Q: What is the target?

A: It is a bacterial protein of the AarF/ABC1/UbiB kinase family, possibly just one domain of it. The structures and the changes in binding described here are computed, and none is confirmed by measurement.

Q: The target sequence is: MDKNVRKASEVLGEPVVAGASLESGKSLLKSVAFGLAGVVGKALVDVAVKNPSLPGDYEGLHYVAVGETKVGFFAMKPGLFRPSVGQLLVEHPRSAVRAVEIEKGLMPTVHFVFEDGTHYILKCPRAYLGKMKEVRQVLMGPYG

The starting design, an 89-residue minibinder, is: QTFEEIIFALQFVPDENFDEALKKYLSEEEVEDFIERVKKALKSGKISKDEALDILEYYMDQLEGFGDSEDLKKYYRMIEKYYEELKRQ

Predicted structure:
């Protein structure tokens, strides 16, 4: 079992059936400062999100986890070799999700829109696009 | 630049620039360094065997998620070799 899925399941108190890591745009700017210049550095700056609406106002790496009845947004925390799921930032009933859109571009932009008008905007890392499509399918398919 | 840092940065490179960035920033040297650092952390007790297997699986999954180029397959197989060896212990 994926460590992130296990950790998120424990915190939500129910099995997590889909999850993906997502980026705030602001942490992309911090990644440029980390010294990747040239093509990579330019690409990171170009995809930075201006004025993002973020789960819990958290400017770091996020993990979205979809359970049987809940969707939670977690801060990812650094580890010795890999990041892992940390603090739960915000939790919504799964039924409160109005839309999940994955907008094509230089780096995919993910929109989570809730029935109360809450709107999160995050960036999808390359390795997680497949998992993010699965998250969308679970939330917006016949049952969500 | 460490393997981990390079993998993180490559997450956000547009498709048209990815192969160029991969070749420019990642080589066997970074992969070998990563594997040796995992081995050292396991030997010193900083991580358990289960944690080491989780770390290796995480990066194998990351490489697989990037695509299927020959370089990515090579790096995947380098990590997989140690992963399988460690599982047998």
């Amino acid at each position: 079992m994926d460590k992130n899925v296990r950790k998120a399941s424990e915190v939500l108190g129910e099995p997590v059936v889909a999850g993906a890591s997502l980026e705030s745009g602001k942490s992309l700017l911090k990644s440029v400062a980390f010294g990747l210049a040239g093509v990579v550095g330019k690409a990171l700056v170009d995809v930075a999100v201006k004025n993002p609406s973020l789960p819990g106002d958290y400017e770091g790496l996020h993990y979205v986890a979809v359970g049987e009845t809940k969707v939670g947004f977690f801060a990812m925390k650094p580890g010795l070799f890999r990041p892992s799921v940390g603090q739960l930032l915000v939790e919504h009933p799964r039924s409160a999700v109005r839309a999940v859109e994955i907008e094509k571009g230089l780096m995919p932009t993910v929109h989570f829109v809730f029935e109360d008008g809450t709107h999160y905007i995050l960036k999808c890392p390359r390795a997680y696009l497949g998992k993010m499509k699965e998250v969308r399918q679970v939330l917006m398919g016949p049952y969500g | 630049q460490t393997f981990e840092e390079i993998i993180f940065a490559l997450q956000f490179v547009p498709d048209e620039n990815f192969d160029e960035a991969l070749k420019k920033y990642l080589s066997e040297e970074e992969v070998e360094d990563f594997i040796e650092r995992v081995k050292k952390a396991l030997k010193s007790g900083k991580i358990s065997k289960d944690e080491a297997l989780d770390i290796l699986e995480y990066y194998m999954d990351q490489l697989e998620g990037f695509g299927d180029s020959e370089d990515l397959k090579k790096y995947y197989r380098m990590i997989e070799k140690y992963y399988e060896e460690l599982k047998r212990q």

Where does it sit?

A: It covers the target's largely nonpolar helical stretch from L28 to A43, the loop carrying F81 and R82, and the segment from P125 to Y128. The starting design is our first reference.

Q: How does G65→Q, in the binder's helix 4, alter the predicted interaction?

A: It enhances it. Glycine only grazes target R126 and A127, whereas glutamine packs against A127. The added contact may help, as may glutamine's greater preference for helices. This variant becomes the reference.

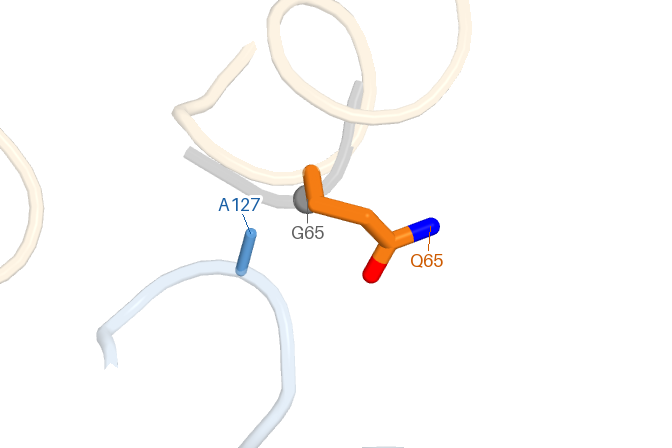
G65→Q beside target A127, with the old side chain in gray, the new one in orange and target residues in blue. Dashes in these pictures mark polar contacts in a single prediction; the text counts only contacts that most of the models share.

Q: Would you expect F8→Y, in helix 1, to loosen the binder's hold?

A: No, the predicted hold is about the same. F8 skims target E23, S27 and S31. Tyrosine hydrogen-bonds to E23 and packs against E23, S31 and F34, but the new bond may merely replace bonds to water. The binder keeps F8.

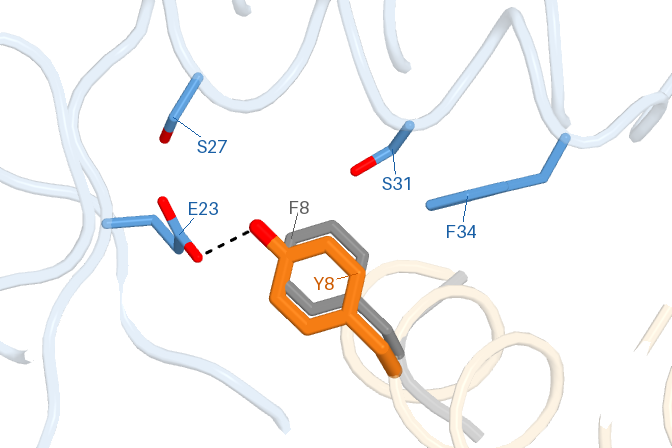
F8→Y with target E23, S27, S31 and F34.

Q: Is the variant with Y59→E and Q65→R, both in helix 4, predicted to bind more strongly?

A: No, far more weakly, and it has no reliable pose. In the reference, Y59 hydrogen-bonds to the backbone of target F81, and Q65 rests on target A127. Glutamate cannot donate that bond, and arginine brings positive charge near target R126. Either could be responsible, and both are dropped.

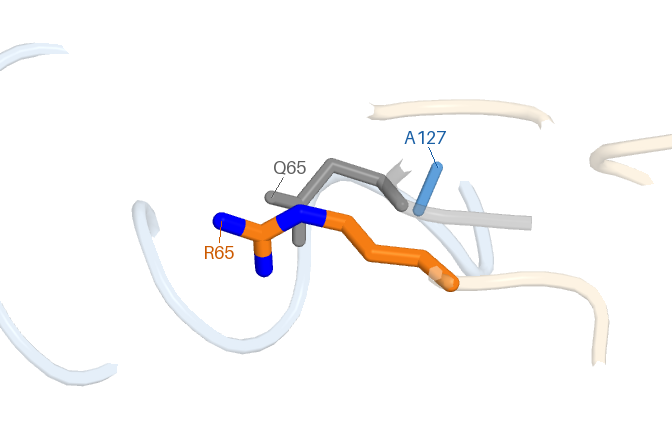
Q65→R beside target A127.

Q: After I55→A and D61→N in helix 4, is the binder expected to attach better?

A: No, about as before in the prediction. I55 packs against target F81 and R82. Alanine keeps only F81, which the binder's I47 now also contacts, perhaps compensating. D61 brushes target K131, while asparagine has no lasting contact. Neither mutation is kept.

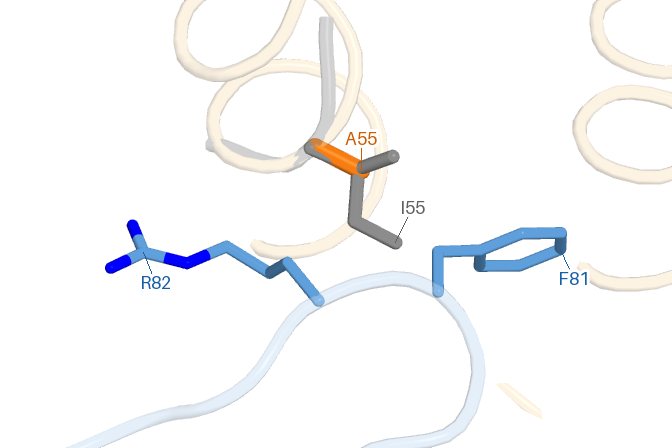
I55→A with target F81 and R82.

Q: Is it correct that I47→V, in a binder loop, together with I55→L outperforms the reference in predicted binding?

A: Incorrect; it underperforms by a wide margin. Valine grazes target L80 and F81 as isoleucine does, and leucine still packs against target F81 and R82. The binder's Q1 even gains packing on target F34. These contacts do not explain the loss, and the reference stands.

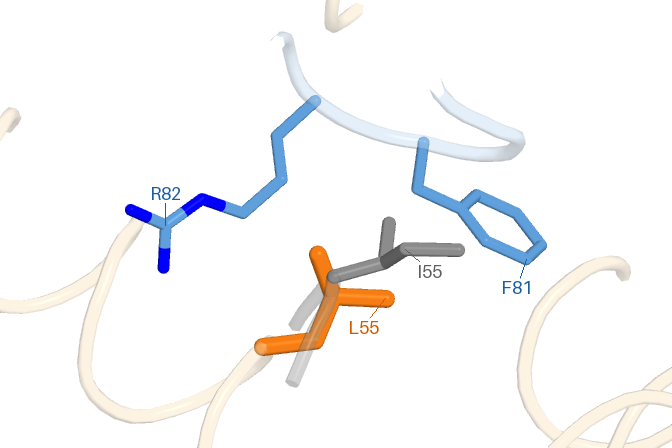
I55→L with target F81 and R82.

Q: What do F18→H in helix 2 and Y58→S in helix 4 do to the computed interaction?

A: They greatly diminish it, leaving no dependable pose. In the reference, F18 lies against target R126, and Y58 against target R82 and P83. Aromatic rings suit arginine's flat, charged end, so shrinking one ring and removing the other plausibly costs support, though their shares cannot be separated. Both rings stay.

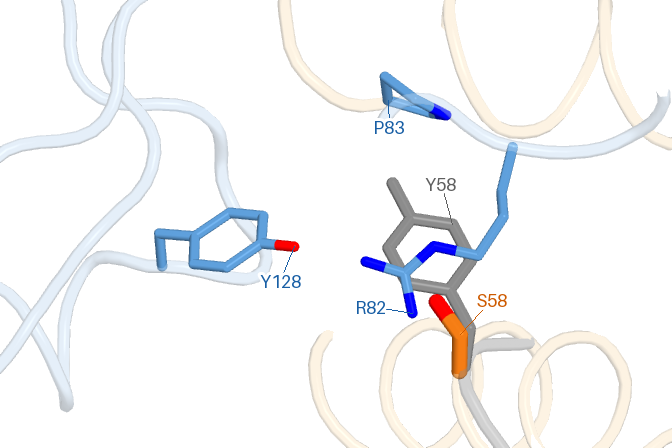
Y58→S with target R82, P83 and Y128, the variant laid onto the earlier design's pose.

Q: Would you expect Q11→K, in helix 1, to loosen the hold?

A: Yes, it is predicted to loosen sharply. Q11 packs against target P125 and hydrogen-bonds to the backbone of target R126 and A127. Lysine instead packs against target A127 and Y128, bonding to Y128. The binder's V13 and F66 also lose their contacts with target R126. This backbone seems to suit a neutral amide, which can both donate and accept hydrogen bonds. Lysine is rejected.

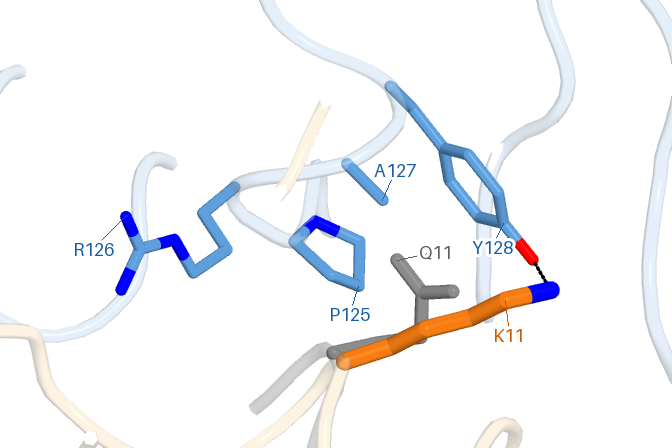
Q11→K with target P125, R126, A127 and Y128.

Q: Is the variant with V38→A in helix 3 and Q65→M a stronger binder in the model?

A: No, it is much weaker, with no trustworthy pose. V38 is among the binder residues surrounding target F81, and alanine may leave a gap there. Methionine also replaces the glutamine that rests on target A127, so the cause is unresolved. Neither is carried forward.

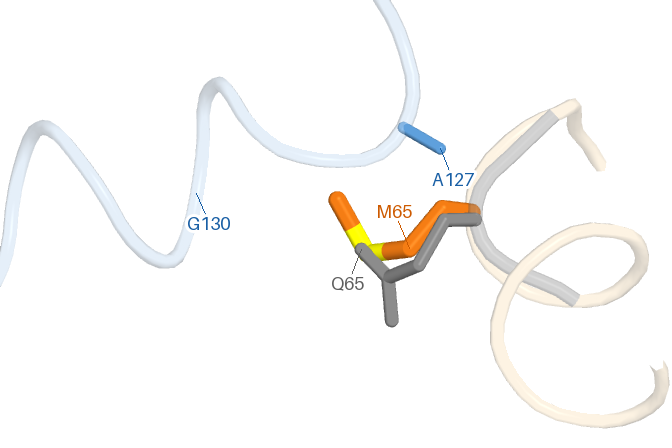
Q65→M with target A127 and G130.

Q: After F12→M, in helix 1, is the binder predicted to attach better?

A: No, less well. F12 packs against target E23, L28, L44, M107 and P125, while methionine retains only E23 and M107. A broad, rigid ring probably fills this mostly nonpolar pocket better than a flexible chain. F12 stays.

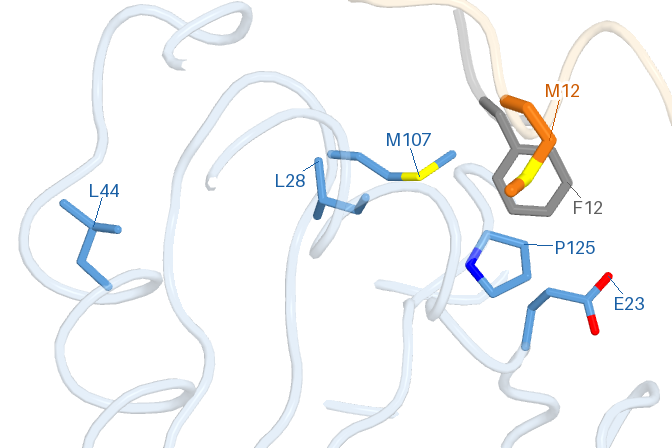
F12→M with target E23, L28, L44, M107 and P125.

Q: Does the variant with L10→Y in helix 1 and P14→D in the following loop outperform the reference in computed binding?

A: No, it falls far short. Tyrosine, like leucine, only brushes target R126. P14 lightly touches target A43, L106 and R126, whereas aspartate packs against L106, putting a charge on a nonpolar side chain. The binder's F12 also loses target P125. A disturbed loop is plausible, but neither mutation is isolated, and both are dropped.

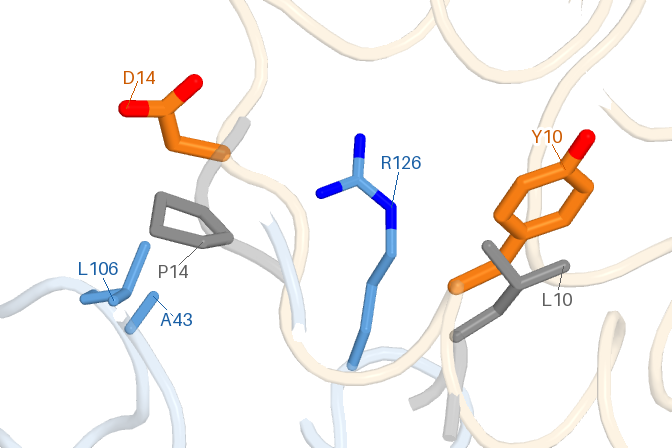
P14→D and L10→Y with target A43, L106 and R126.

Q: How does P14→G alone alter the modelled interaction?

A: It diminishes it. Glycine still grazes target L106 and R126 but no longer reaches A43. With so little contact at stake, proline's main role may be to stiffen the loop next to the binder's F12 and V13. Proline is retained.

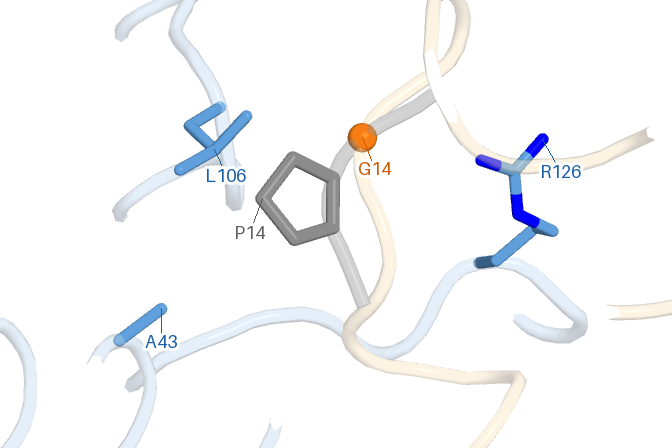
P14→G with target A43, L106 and R126.

Q: Would you expect Q11→N together with I55→T to loosen the hold?

A: No, the predicted hold tightens. Asparagine preserves glutamine's packing on target P125 and its bonds to the backbone of R126 and A127. Threonine keeps target F81 but gives up R82. Meanwhile the binder's I47 gains packing on target F81, and its Y25 on target V39. The shorter side chains may let the surfaces settle together, though neither can be credited alone. This variant becomes the reference.

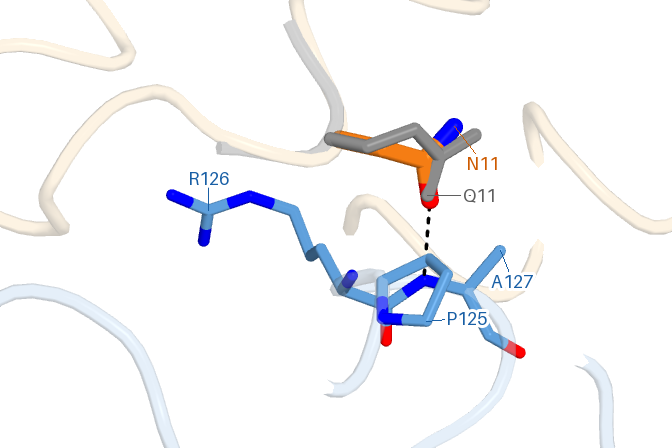
Q11→N with target P125, R126 and A127.

Q: Is the N11→E variant predicted to be a stronger binder?

A: No, far weaker. Asparagine's contacts with target P125, R126 and A127 vanish, and glutamate sits near the like charge of target E23. The binder's Q1, E5 and A9 gain packing on target F34, but its P14 and Y25 lose target A43 and V39. Since lysine also fares poorly, the position appears to favor a neutral amide over either charge. N11 stays.

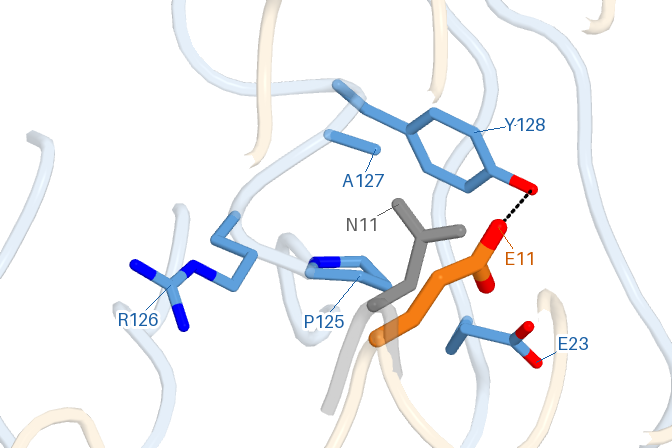
N11→E with target E23, P125, R126, A127 and Y128.

Q: With V13→N in the loop after helix 1, plus Y58→Q, is the binder expected to attach better?

A: No, much less well, and no convincing pose is predicted. In the reference, V13 packs against target V40 and bonds through its backbone to target R126, while Y58 lies on target R82. Polar amides may be poor substitutes at either spot. Both variants lacking Y58 fare badly, but each carries a second mutation. The reference is unchanged.

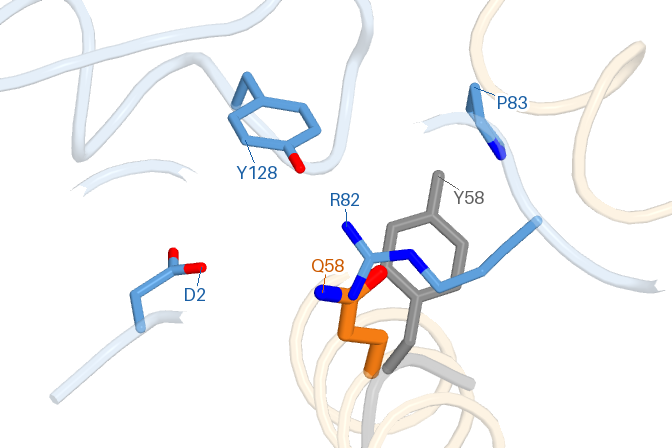
Y58→Q with target D2, R82, P83 and Y128, the variant laid onto the earlier design's pose.

Q: Is it correct that E4→F with L10→D, both in helix 1, beats the reference in predicted binding?

A: Incorrect; it does far worse, and the pose shifts. E4 packs against target F81, but phenylalanine finds no steady partner. L10 skims target R126, whereas aspartate makes a backbone hydrogen bond with target Y128. The binder's N11 loses its packing on target P125 and its backbone bond to R126, and its A9 loses target L36. Its D54 bonds to the backbone of target K3 but nears the like charge of target D2. Either mutation could drive the shift, and neither is kept.

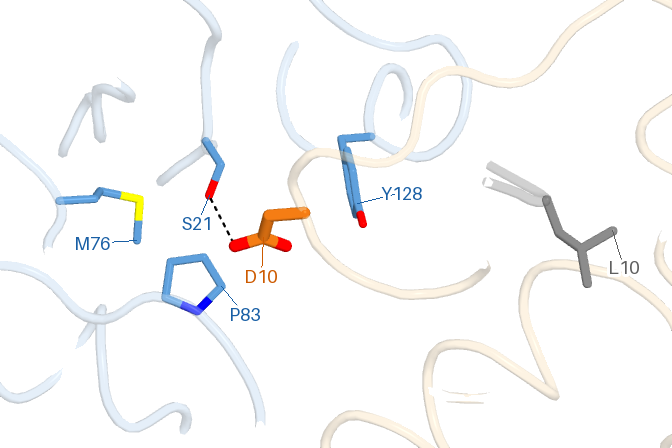
L10→D with target S21, M76, P83 and Y128, the old binder laid onto the new pose.

Q: What does N17→K, in helix 2, do to the predicted interaction?

A: It leaves it essentially unaltered. Asparagine just grazes target V39, and lysine packs against it, but this extra contact apparently adds little. N17 remains.

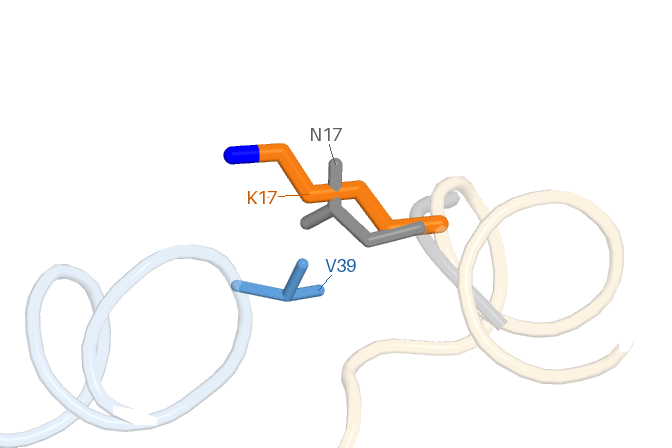
N17→K beside target V39.

Q: Would you expect F8→Y with D68→E, in the loop after helix 4, to loosen the hold?

A: No, the computed hold is about unchanged. Where F8 brushes target E23 and S31, tyrosine again bonds to E23 and packs against S31. Neither acid at binder position 68 has a steady target contact. The binder's N17 gains target V39, while its P14 and Y25 lose target A43 and V39. Neither mutation is adopted.

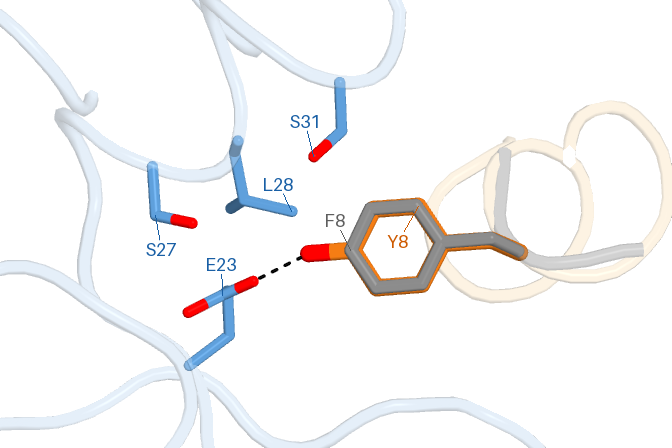
F8→Y with target E23, S27, L28 and S31.

Q: Which design is best overall?

A: The one carrying G65→Q, Q11→N and I55→T. It is predicted to bind far better than the starting design, with a confidently modelled interface.

Its sequence is: QTFEEIIFALNFVPDENFDEALKKYLSEEEVEDFIERVKKALKSGKISKDEALDTLEYYMDQLEQFGDSEDLKKYYRMIEKYYEELKRQ

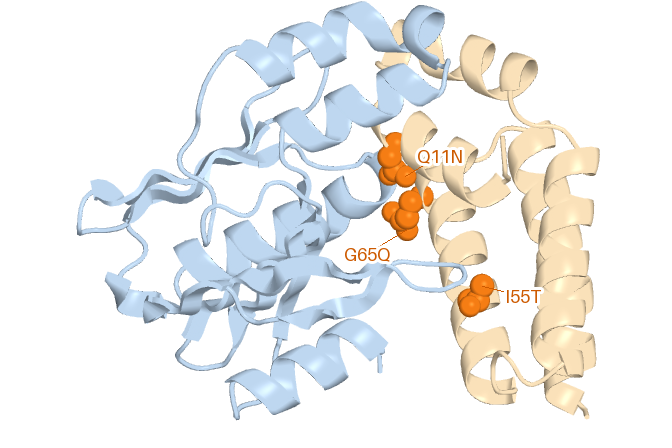
The whole final complex, with the target in pale blue, the binder in pale orange and the side chains that differ from the start as orange spheres.

Q: What does this target want from a binder?

A: The predictions favor a neutral amide at binder position 11 against the target's P125 to A127 backbone, phenylalanine at 12 in the pocket by target L28 and M107, proline at 14, and glutamine over glycine at 65.

In the best model, the binder's F34, R37, V38, A41, I47 and T55 surround target F81, and its Y59 bonds to that residue's backbone. Target R82 and R126 each meet aromatic rings and an acid from the binder: Y58, Y59 and D54 for R82, and F18, F66 and D15 for R126. The binder's A9, V13 and Y25 cover target L36, V39 and V40. Support for these positions is less direct, coming from contacts and paired mutations.

The predictions argue against either charge at binder position 11, methionine at 12 and glycine at 14, and they suggest caution in removing the rings beside the target's arginines. Extra contacts at binder positions 8 and 17 bring no clear predicted gain.